# A nanobody mutation series against a DUF7716 domain-containing protein

The surface covered by this nanobody (VHH) spans helices, strands and loops of a DUF7716 domain-containing protein from Gammaproteobacteria. It is rich in acidic side chains, with aromatic and aliphatic patches between them. All structures and outcomes here reflect how a predictive model sees the interface, and none comes from an experiment.

Target sequence: MKKMQGFTNLFSTVNSHTDNDWVYTKMDKWEEEPGNAIFYLISEEEIDDLEEDDKTVENSAGELIPKSLEKENVETWLDVQTLQAIFEVIQKKVTAPDNDILIRAINHYREYDDFMEG

Starting nanobody sequence: DVQLVESGGGLVQAGGSLRLSCAASGFTFSDNKMYWGRQAPGKGREWVSFIFHKSDYTAYASSVKGRFTISRDNAKNTLYLQMNNLKPEDTALYYCAKNEIISKKPRQSWGQGTQVTVSS

Computed backbone of the complex, before any changes:
Amino acid sequence: MKKMQGFTNLFSTVNSHTDNDWVYTKMDKWEEEPGNAIFYLISEEEIDDLEEDDKTVENSAGELIPKSLEKENVETWLDVQTLQAIFEVIQKKVTAPDNDILIRAINHYREYDDFMEG
Amino acid sequence: DVQLVESGGGLVQAGGSLRLSCAASGFTFSDNKMYWGRQAPGKGREWVSFIFHKSDYTAYASSVKGRFTISRDNAKNTLYLQMNNLKPEDTALYYCAKNEIISKKPRQSWGQGTQVTVSS
Repeated sequence: MKKMQGFTNLFSTVNSHTDNDWVYTKMDKWEEEPGNAIFYLISEEEIDDLEEDDKTVENSAGELIPKSLEKENVETWLDVQTLQAIFEVIQKKVTAPDNDILIRAINHYREYDDFMEG
Repeated sequence: DVQLVESGGGLVQAGGSLRLSCAASGFTFSDNKMYWGRQAPGKGREWVSFIFHKSDYTAYASSVKGRFTISRDNAKNTLYLQMNNLKPEDTALYYCAKNEIISKKPRQSWGQGTQVTVSS
């Protein structure tokens, strides 16, 4: 499991990642301070291994998460391929997009289930 | 229950073409991004292409870019993969996939696959 502190670290990690793993985050922190949110990259295999070892708990949404993250109450946020697609769409329309436009693009996708046009 | 049923595989000579289909049921197809993957004998699974549900966004693995085209027909709940200029290294079991939550965990569900064999 990989912890990513802040949006800049998320962006750079996701852009270099080749597997379609899942990103978890504390949803209220993402909504309140997206630039400073904390993200966790967790594979299907990693969550399975934790479950076999009795190291998972249910979050408030009924999803299994690592027991070590129980107090953060992290939720499934987006998979890596979806994030890469969101970033690619913006990068084709905006040269060198800053974190603010990238965050708006993610929020647009999560609200409308479609890409922001720029 | 999610069901994904692939068809259109077969034996084809190098340079030939095939069109794969994936019939989907048990979920709202038009709300879901869809994937094609493949697995060659003795190798791990490899993603091939994906297509988003509400836009023209498609993506391809570098090994198939320019030769393969993913498309969807939301009215028929069907995903397609047009494969042109086929090469022996394209020989694999091809399957379609979707993301979902299974047993309280995010998962990628796959169909049984359709065999594509490219002879030299």

Numbering is sequential along each chain and follows no antibody scheme. Among the nanobody's binding loops, CDR1 initially reaches target Asp79 and Thr82, CDR2 covers the area around target Ala85 and Phe115, and CDR3 extends from target Trp22 to Glu44, Asp48, Glu51 and Glu58. All mutations are in the binder. Each mutant is made from, and compared with, the incumbent, the best design up to that point.

## Mutant 1: p.Tyr57Ile and p.Lys104Ile

In CDR2, Tyr57 lies against target Ala85, Glu88 and Phe115 and hydrogen-bonds to Glu88. In CDR3, Lys104 pairs with target Glu58, touches Glu63 and shares a backbone hydrogen bond with Leu64.

The prediction is essentially unchanged, and the starting design stays. Ile57 retains only target Phe115, while Ile104 rests on target Glu58 and Leu64. The lost polar bonds appear dispensable in this pose.

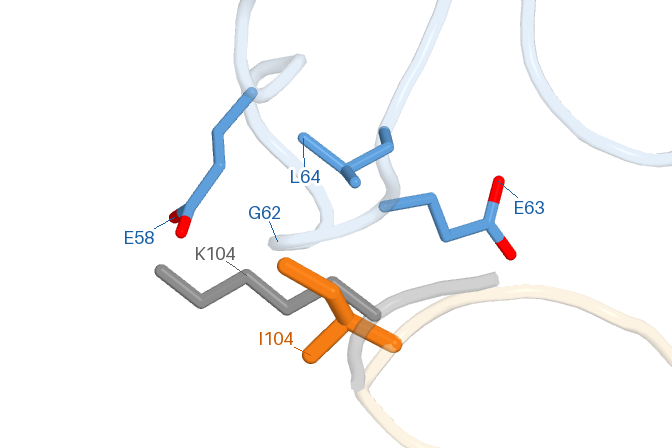
Binder p.Lys104Ile with target Glu58, Gly62, Glu63 and Leu64, showing the old side chain in gray, the new in orange and target residues in blue. Dashes in these pictures mark polar contacts in a single prediction; the discussion ignores those that don't recur across predictions.

## Mutant 2: p.Lys33Leu and p.Lys104Arg

Lys33 in CDR1 forms a salt bridge with target Asp79 and a hydrogen bond with Thr82. Binder Lys104 pairs with target Glu58.

This mutant performs on a par with the incumbent in silico and is not kept. Arg104 preserves the salt bridge and backbone bond, while Leu33 has no stable partner, suggesting that the initial bonds of Lys33 contribute little.

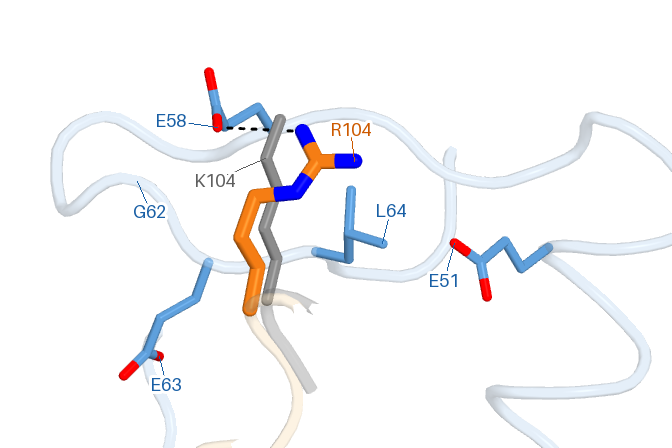
Binder p.Lys104Arg with target Glu51, Glu58, Glu63 and Leu64.

## Mutant 3: p.Ser55Ala

Ser55 in CDR2 rests against target Phe115.

Removing its hydroxyl is computed to be neutral, so the incumbent stands. Ala55 loses the contact. Binder Lys54 gains a salt bridge to target Asp114, but binder Asp56 approaches the same carboxylate, so attraction and repulsion may cancel.

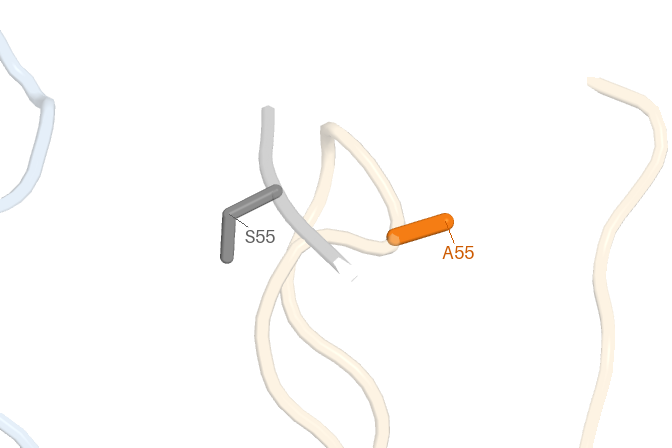
Binder p.Ser55Ala, with the old binder laid onto the new pose and no target residue near enough to draw.

## Mutant 4: p.His53Ala and p.Lys105Arg

His53 in CDR2 hydrogen-bonds to target Asp113. Lys105 in CDR3 lies along target Ile47 and Leu64 and pairs with Asp48 and Glu51.

The modelled interface holds level, and neither mutation is retained. Arg105 reproduces the lysine's contacts, whereas Ala53 lets go of the target. The histidine's bonds therefore seem inessential.

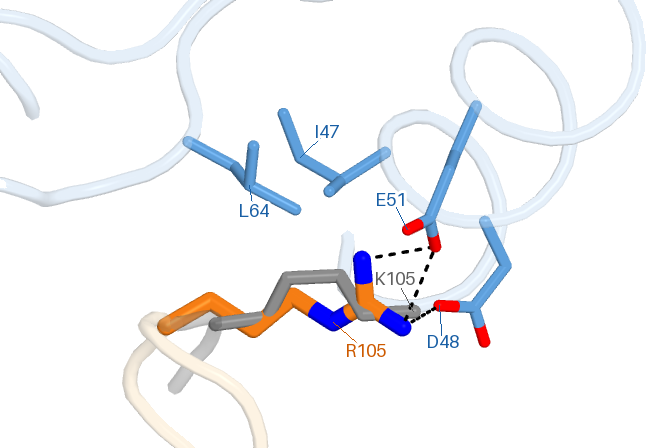
Binder p.Lys105Arg with target Ile47, Asp48, Glu51 and Leu64.

## Mutant 5: p.Asp31His

Asp31 in CDR1 only grazes target Asp113.

The prediction hardly moves, leaving the incumbent in place. His31 makes no lasting contact. Removing a negative charge near an acidic surface can help, but this position is probably too peripheral.

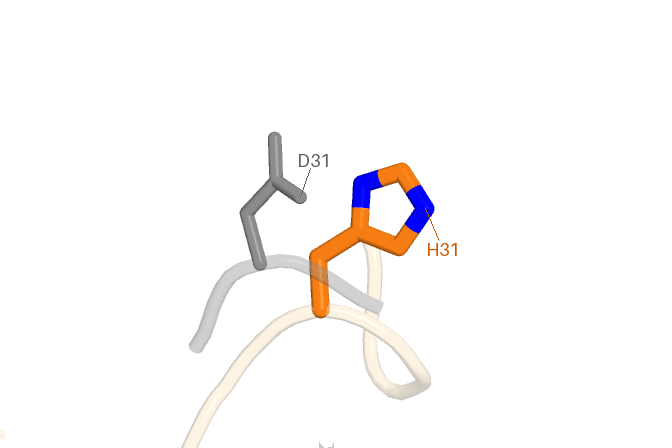
Binder p.Asp31His, with no target residue near enough to draw.

## Mutant 6: p.Asp31Ser and p.Pro106Val

Binder Asp31 skims target Asp113, and Pro106 in CDR3 sits on target Trp22 and Thr76.

The pair comes out even in the prediction and is set aside. Ser31 has no regular partner, and Val106 covers the same residues as proline, as might be expected from two small nonpolar side chains.

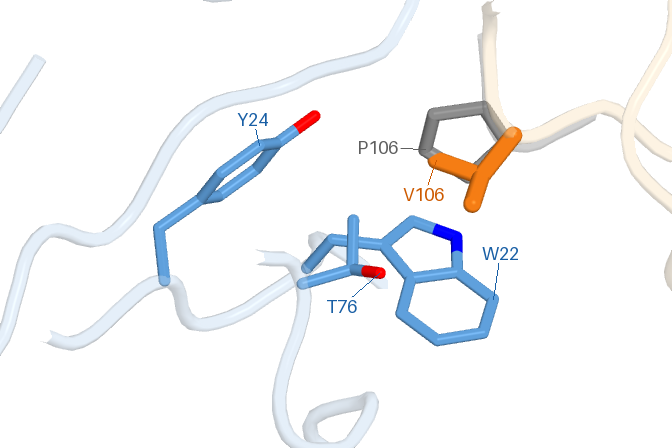
Binder p.Pro106Val with target Trp22, Tyr24 and Thr76.

## Mutant 7: p.Tyr57Phe and p.Gln108Lys

Binder Tyr57 hydrogen-bonds to target Glu88, while Gln108 in CDR3 bonds through its backbone to target Glu44.

No clear difference emerges in silico, and the starting design remains. Phe57 gives up the hydrogen bond but touches target Ala85, Val89 and Phe115. Lys108 adds a salt bridge to target Asp79. Gain and loss may balance, or both may be small.

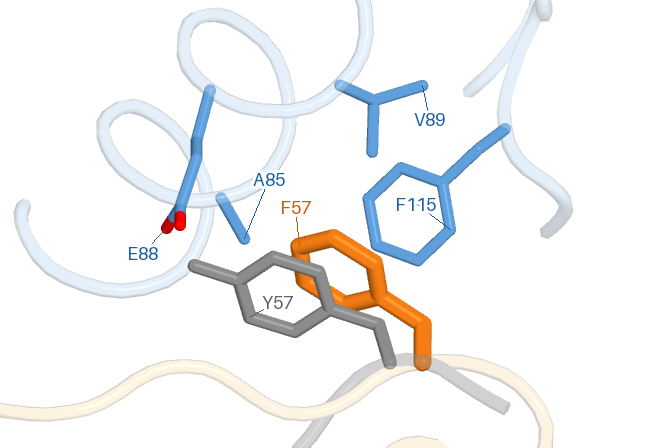
Binder p.Tyr57Phe with target Ala85, Glu88, Val89 and Phe115.

## Mutant 8: p.Ala59Tyr and p.Pro106Phe

Ala59 in CDR2 has no stable contact, and binder Pro106 lies on target Trp22 and Thr76.

The modelled interface improves greatly, and this mutant becomes the incumbent. Tyr59 reaches target Val89, Phe115 and Glu117, with hydrogen bonds to Asp114 and Glu117. Phe106 keeps the proline's partners and adds target Glu63. The larger rings plausibly fill unused space, although this comparison cannot divide the credit.

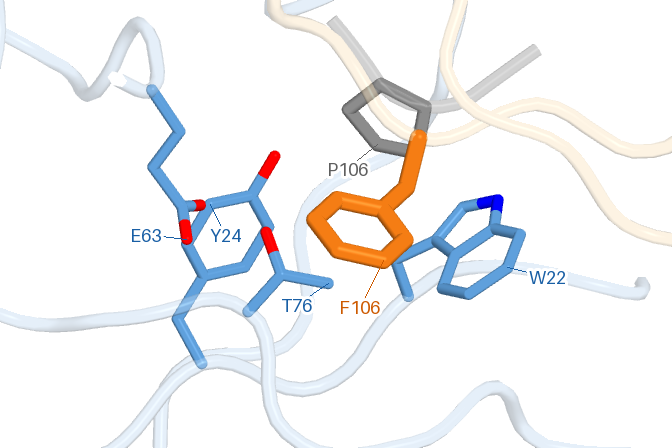
Binder p.Pro106Phe with target Trp22, Tyr24, Glu63 and Thr76.

## Mutant 9: p.Tyr57Arg and p.Lys105Asn

Binder Tyr57 now rests on target Asp114, and binder Lys105 still bridges target Asp48 and Glu51.

The mutant comes out far behind in the prediction and is dropped. Arg57 pairs with target Asp114 and Glu117. Asn105 hydrogen-bonds to target Tyr24 and Leu64 but forfeits the salt bridges, and binder Lys104 loses its backbone bond. Losing the long cationic side chain at 105 is a likely, though unisolated, cause.

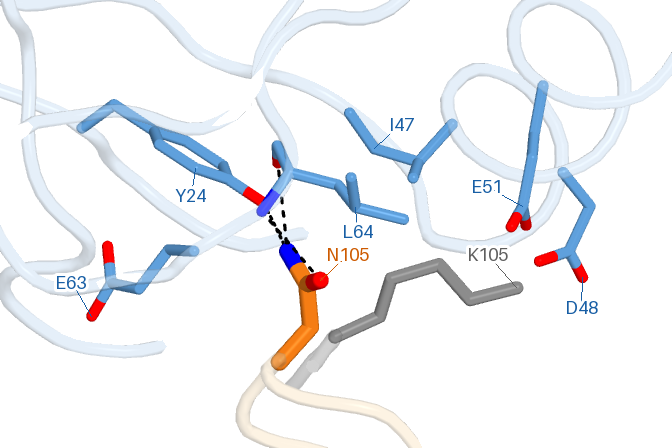
Binder p.Lys105Asn with target Tyr24, Asp48, Glu51 and Leu64.

## Mutant 10: p.Asp56Gly

Asp56 in CDR2 makes no consistent contact with the target.

The mutation is computed to be favorable and is carried forward. Gly56 has no partner either, and binder Tyr57 eases off target Asp114, so contacts do not explain the gain. Glycine may relax the loop, or removing the charge may reduce repulsion from the acidic surface.

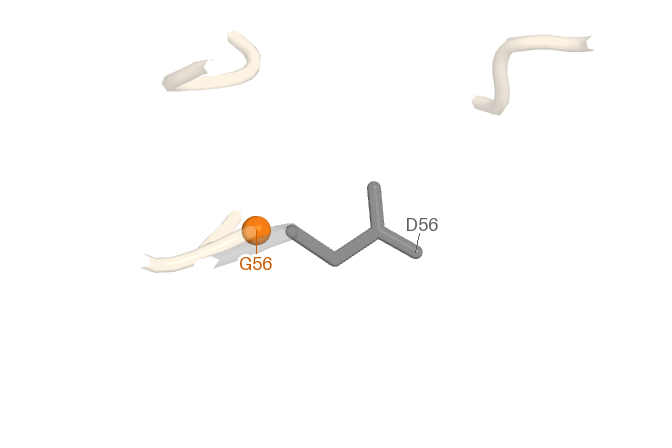
Binder p.Asp56Gly, with no target residue near enough to draw.

## Mutant 11: p.Tyr59Ala

Binder Tyr59 lies among target Val89, Asp114, Phe115 and Glu117, hydrogen-bonding to Asp114 and the Phe115 backbone.

Alanine underperforms by a wide margin in silico, so tyrosine stays. Ala59 touches only target Ala85, and binder Lys33 loses the salt bridge it has by now formed with target Asp113. This single mutation isolates Tyr59 as a major predicted contributor, perhaps because it also positions the surrounding interface.

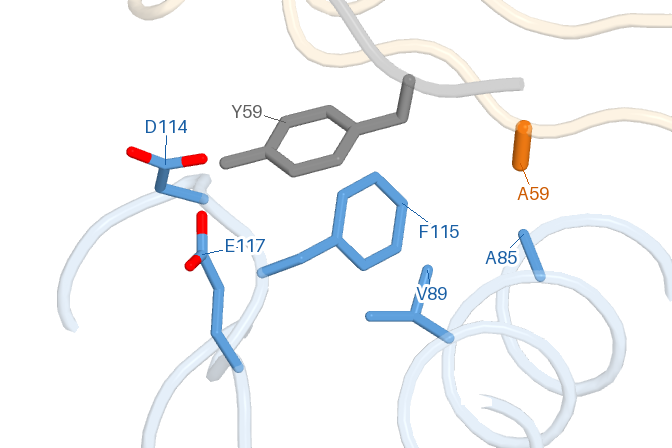
Binder p.Tyr59Ala with target Ala85, Val89, Asp114, Phe115 and Glu117.

## Mutant 12: p.Phe52Tyr and p.Asn99Glu

Phe52 in CDR2 nestles against target Tyr109, Asp113, Asp114 and Phe115. Asn99 in CDR3 touches target Trp22 and hydrogen-bonds to Asp79.

The modelled interface deteriorates sharply, and the incumbent holds. The nanobody shifts, with Tyr52 bonding to target Thr82 and Glu99 to target Asn20. The added hydroxyl may fit poorly, the new carboxylate may be repelled by target Asp79, or both.

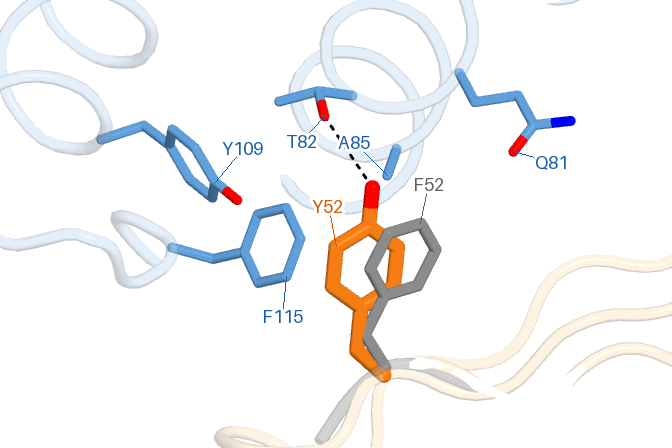
Binder p.Phe52Tyr with target Gln81, Thr82, Ala85, Tyr109 and Phe115, the old binder laid onto the new pose.

## Mutant 13: p.Tyr59Val and p.Asn99Phe

Binder Tyr59 spans target Val89 and the loop around Phe115, while binder Asn99 bonds to target Asp79 beside Trp22.

The combination is computed to be strongly unfavorable and is discarded. In an altered pose, Val59 reaches only target Ala85, and Phe99 lies on target Asn20, Trp22 and Asp79 without the hydrogen bond. Given mutant 11, losing Tyr59 could suffice, leaving the effect of Phe99 uncertain.

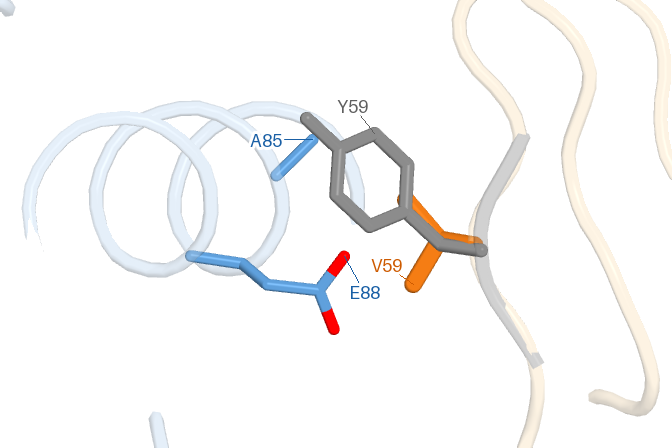
Binder p.Tyr59Val with target Ala85 and Glu88, the old binder laid onto the new pose.

## Mutant 14: p.Lys105Arg and p.Gln108Leu

Binder Lys105 pairs with target Asp48 and Glu51. Binder Gln108 now hydrogen-bonds to target Asn20 and Gln81, besides its backbone bond to Glu44.

In the prediction this mutant falls far behind, and neither mutation is kept. Arg105 maintains the salt bridges, but Leu108 merely brushes target Glu44 and the binder moves. Since Arg105 is tolerated in mutant 4, albeit in an earlier background, the lost glutamine bonds are the likelier cause.

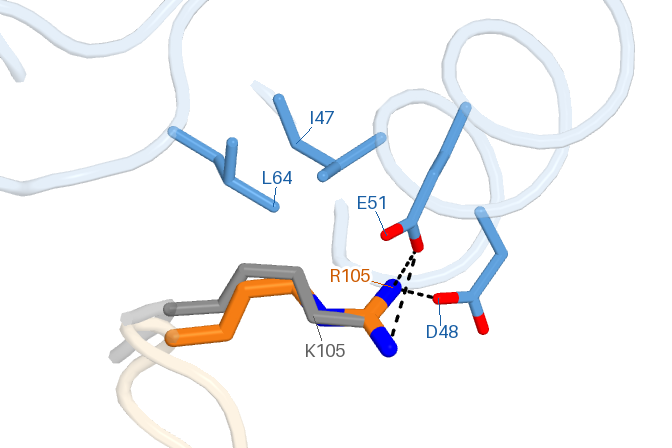
Binder p.Lys105Arg with target Ile47, Asp48, Glu51 and Leu64.

## Mutant 15: p.Tyr35Leu

Tyr35 in CDR1 makes only glancing contact with target Asn20, Asp79 and Gln81.

Leucine markedly underperforms in silico and is not adopted. Leu35 has no stable partner, the pose changes, and binder Lys33 leaves target Tyr109 for Asp79 and Thr82. The tyrosine's light contacts do not account for so large an effect; its ring may instead support the neighboring loops.

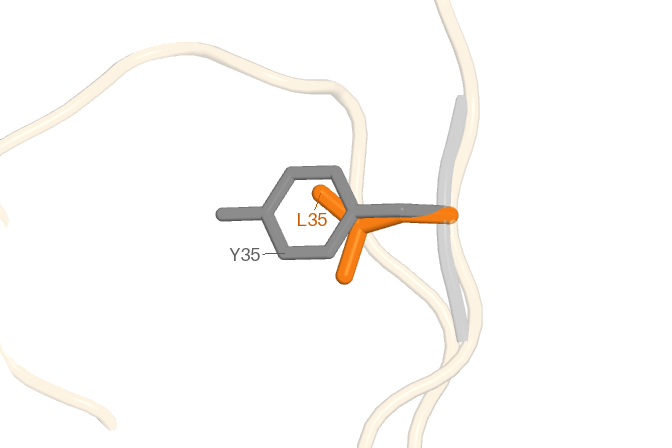
Binder p.Tyr35Leu, with the old binder laid onto the new pose and no target residue near enough to draw.

## Mutant 16: p.Lys33Thr and p.Arg107Lys

Binder Lys33 hydrogen-bonds to target Tyr109 and pairs with Asp113. Arg107 in CDR3 leans on target Glu44 and pairs with Asp48.

The modelled interface deteriorates substantially, so the incumbent is retained. Lys107 keeps the arginine's contacts, whereas Thr33 falls short of the target and the binder reorients. Position 33 is the more probable cause. Its tolerance of leucine in mutant 2 suggests that it matters only once it engages target Tyr109 and Asp113.

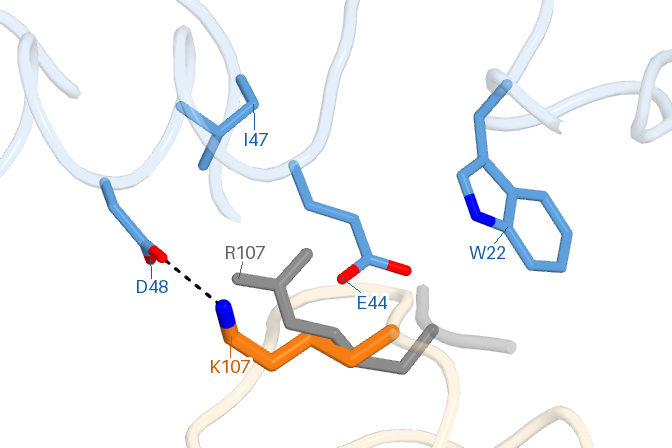
Binder p.Arg107Lys with target Trp22, Glu44, Ile47 and Asp48.

## Mutant 17: p.Lys33Arg and p.Tyr57Arg

Binder Lys33 engages target Tyr109 and Asp113, while binder Tyr57 scarcely reaches target Asp114.

This mutant comes out ahead in the prediction and becomes the incumbent. Arg33 preserves the hydrogen bond and salt bridge, and Arg57 adds a salt bridge to target Asp114. Better charge complementarity is a plausible reason, though neither mutation is tested alone. The result also supports attributing the decline in mutant 9 to Asn105.

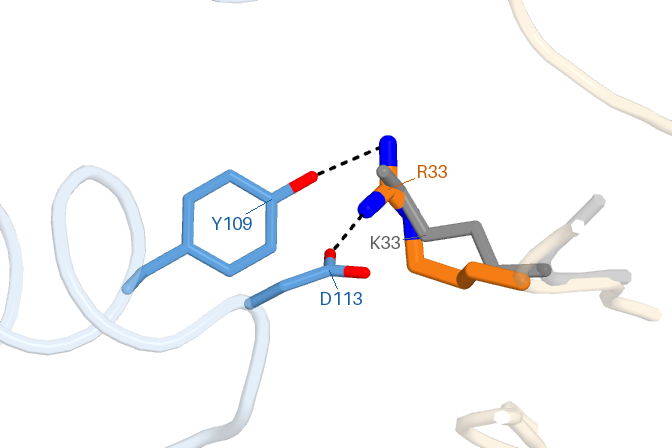
Binder p.Lys33Arg with target Tyr109 and Asp113.

## The final design and what the predictions favor

Mutant 17 is the best design overall, carrying p.Lys33Arg, p.Asp56Gly, p.Tyr57Arg, p.Ala59Tyr and p.Pro106Phe. It far outperforms the starting nanobody in silico, and its interface is predicted with confidence.

Final sequence: DVQLVESGGGLVQAGGSLRLSCAASGFTFSDNRMYWGRQAPGKGREWVSFIFHKSGRTYYASSVKGRFTISRDNAKNTLYLQMNNLKPEDTALYYCAKNEIISKKFRQSWGQGTQVTVSS

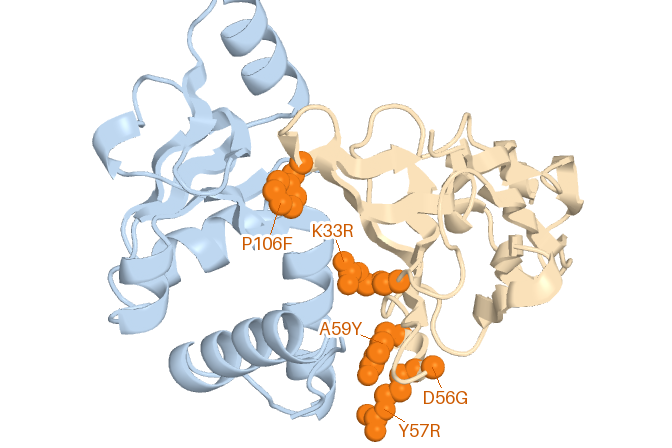
The whole final complex, with the target in pale blue, the binder in pale orange and side chains that differ from the start as orange spheres.

The predictions favor aromatic anchors flanked by long positive side chains. Binder Tyr59, against target Val89 and the Phe115 loop, has the most direct support. Binder Phe52 covers target Tyr109 and Phe115, binder Phe106 covers target Trp22, and framework Trp47 lies along the target helix at Ala85. Among the charged positions, binder 33 and 57 suit arginine facing target Asp113 and Asp114, while 105 and 107 suit basic residues facing target Asp48 and its acidic neighbors. Binder Asn99 and Gln108 supply neutral amides for target Asp79, Asn20 and Gln81.

Despite little or no direct contact, tyrosine is preferred to leucine at binder 35, and glycine to aspartate at 56. Binder positions 31, 53, 55 and 104 accept the substitutions tried, at least in the starting background. The predictions argue against shrinking binder Tyr59 or Tyr35. With less certainty, because the mutations come in pairs, they also disfavor removing the charge at 33 or 105, making 108 nonpolar, and combining a hydroxyl at 52 with an acid at 99.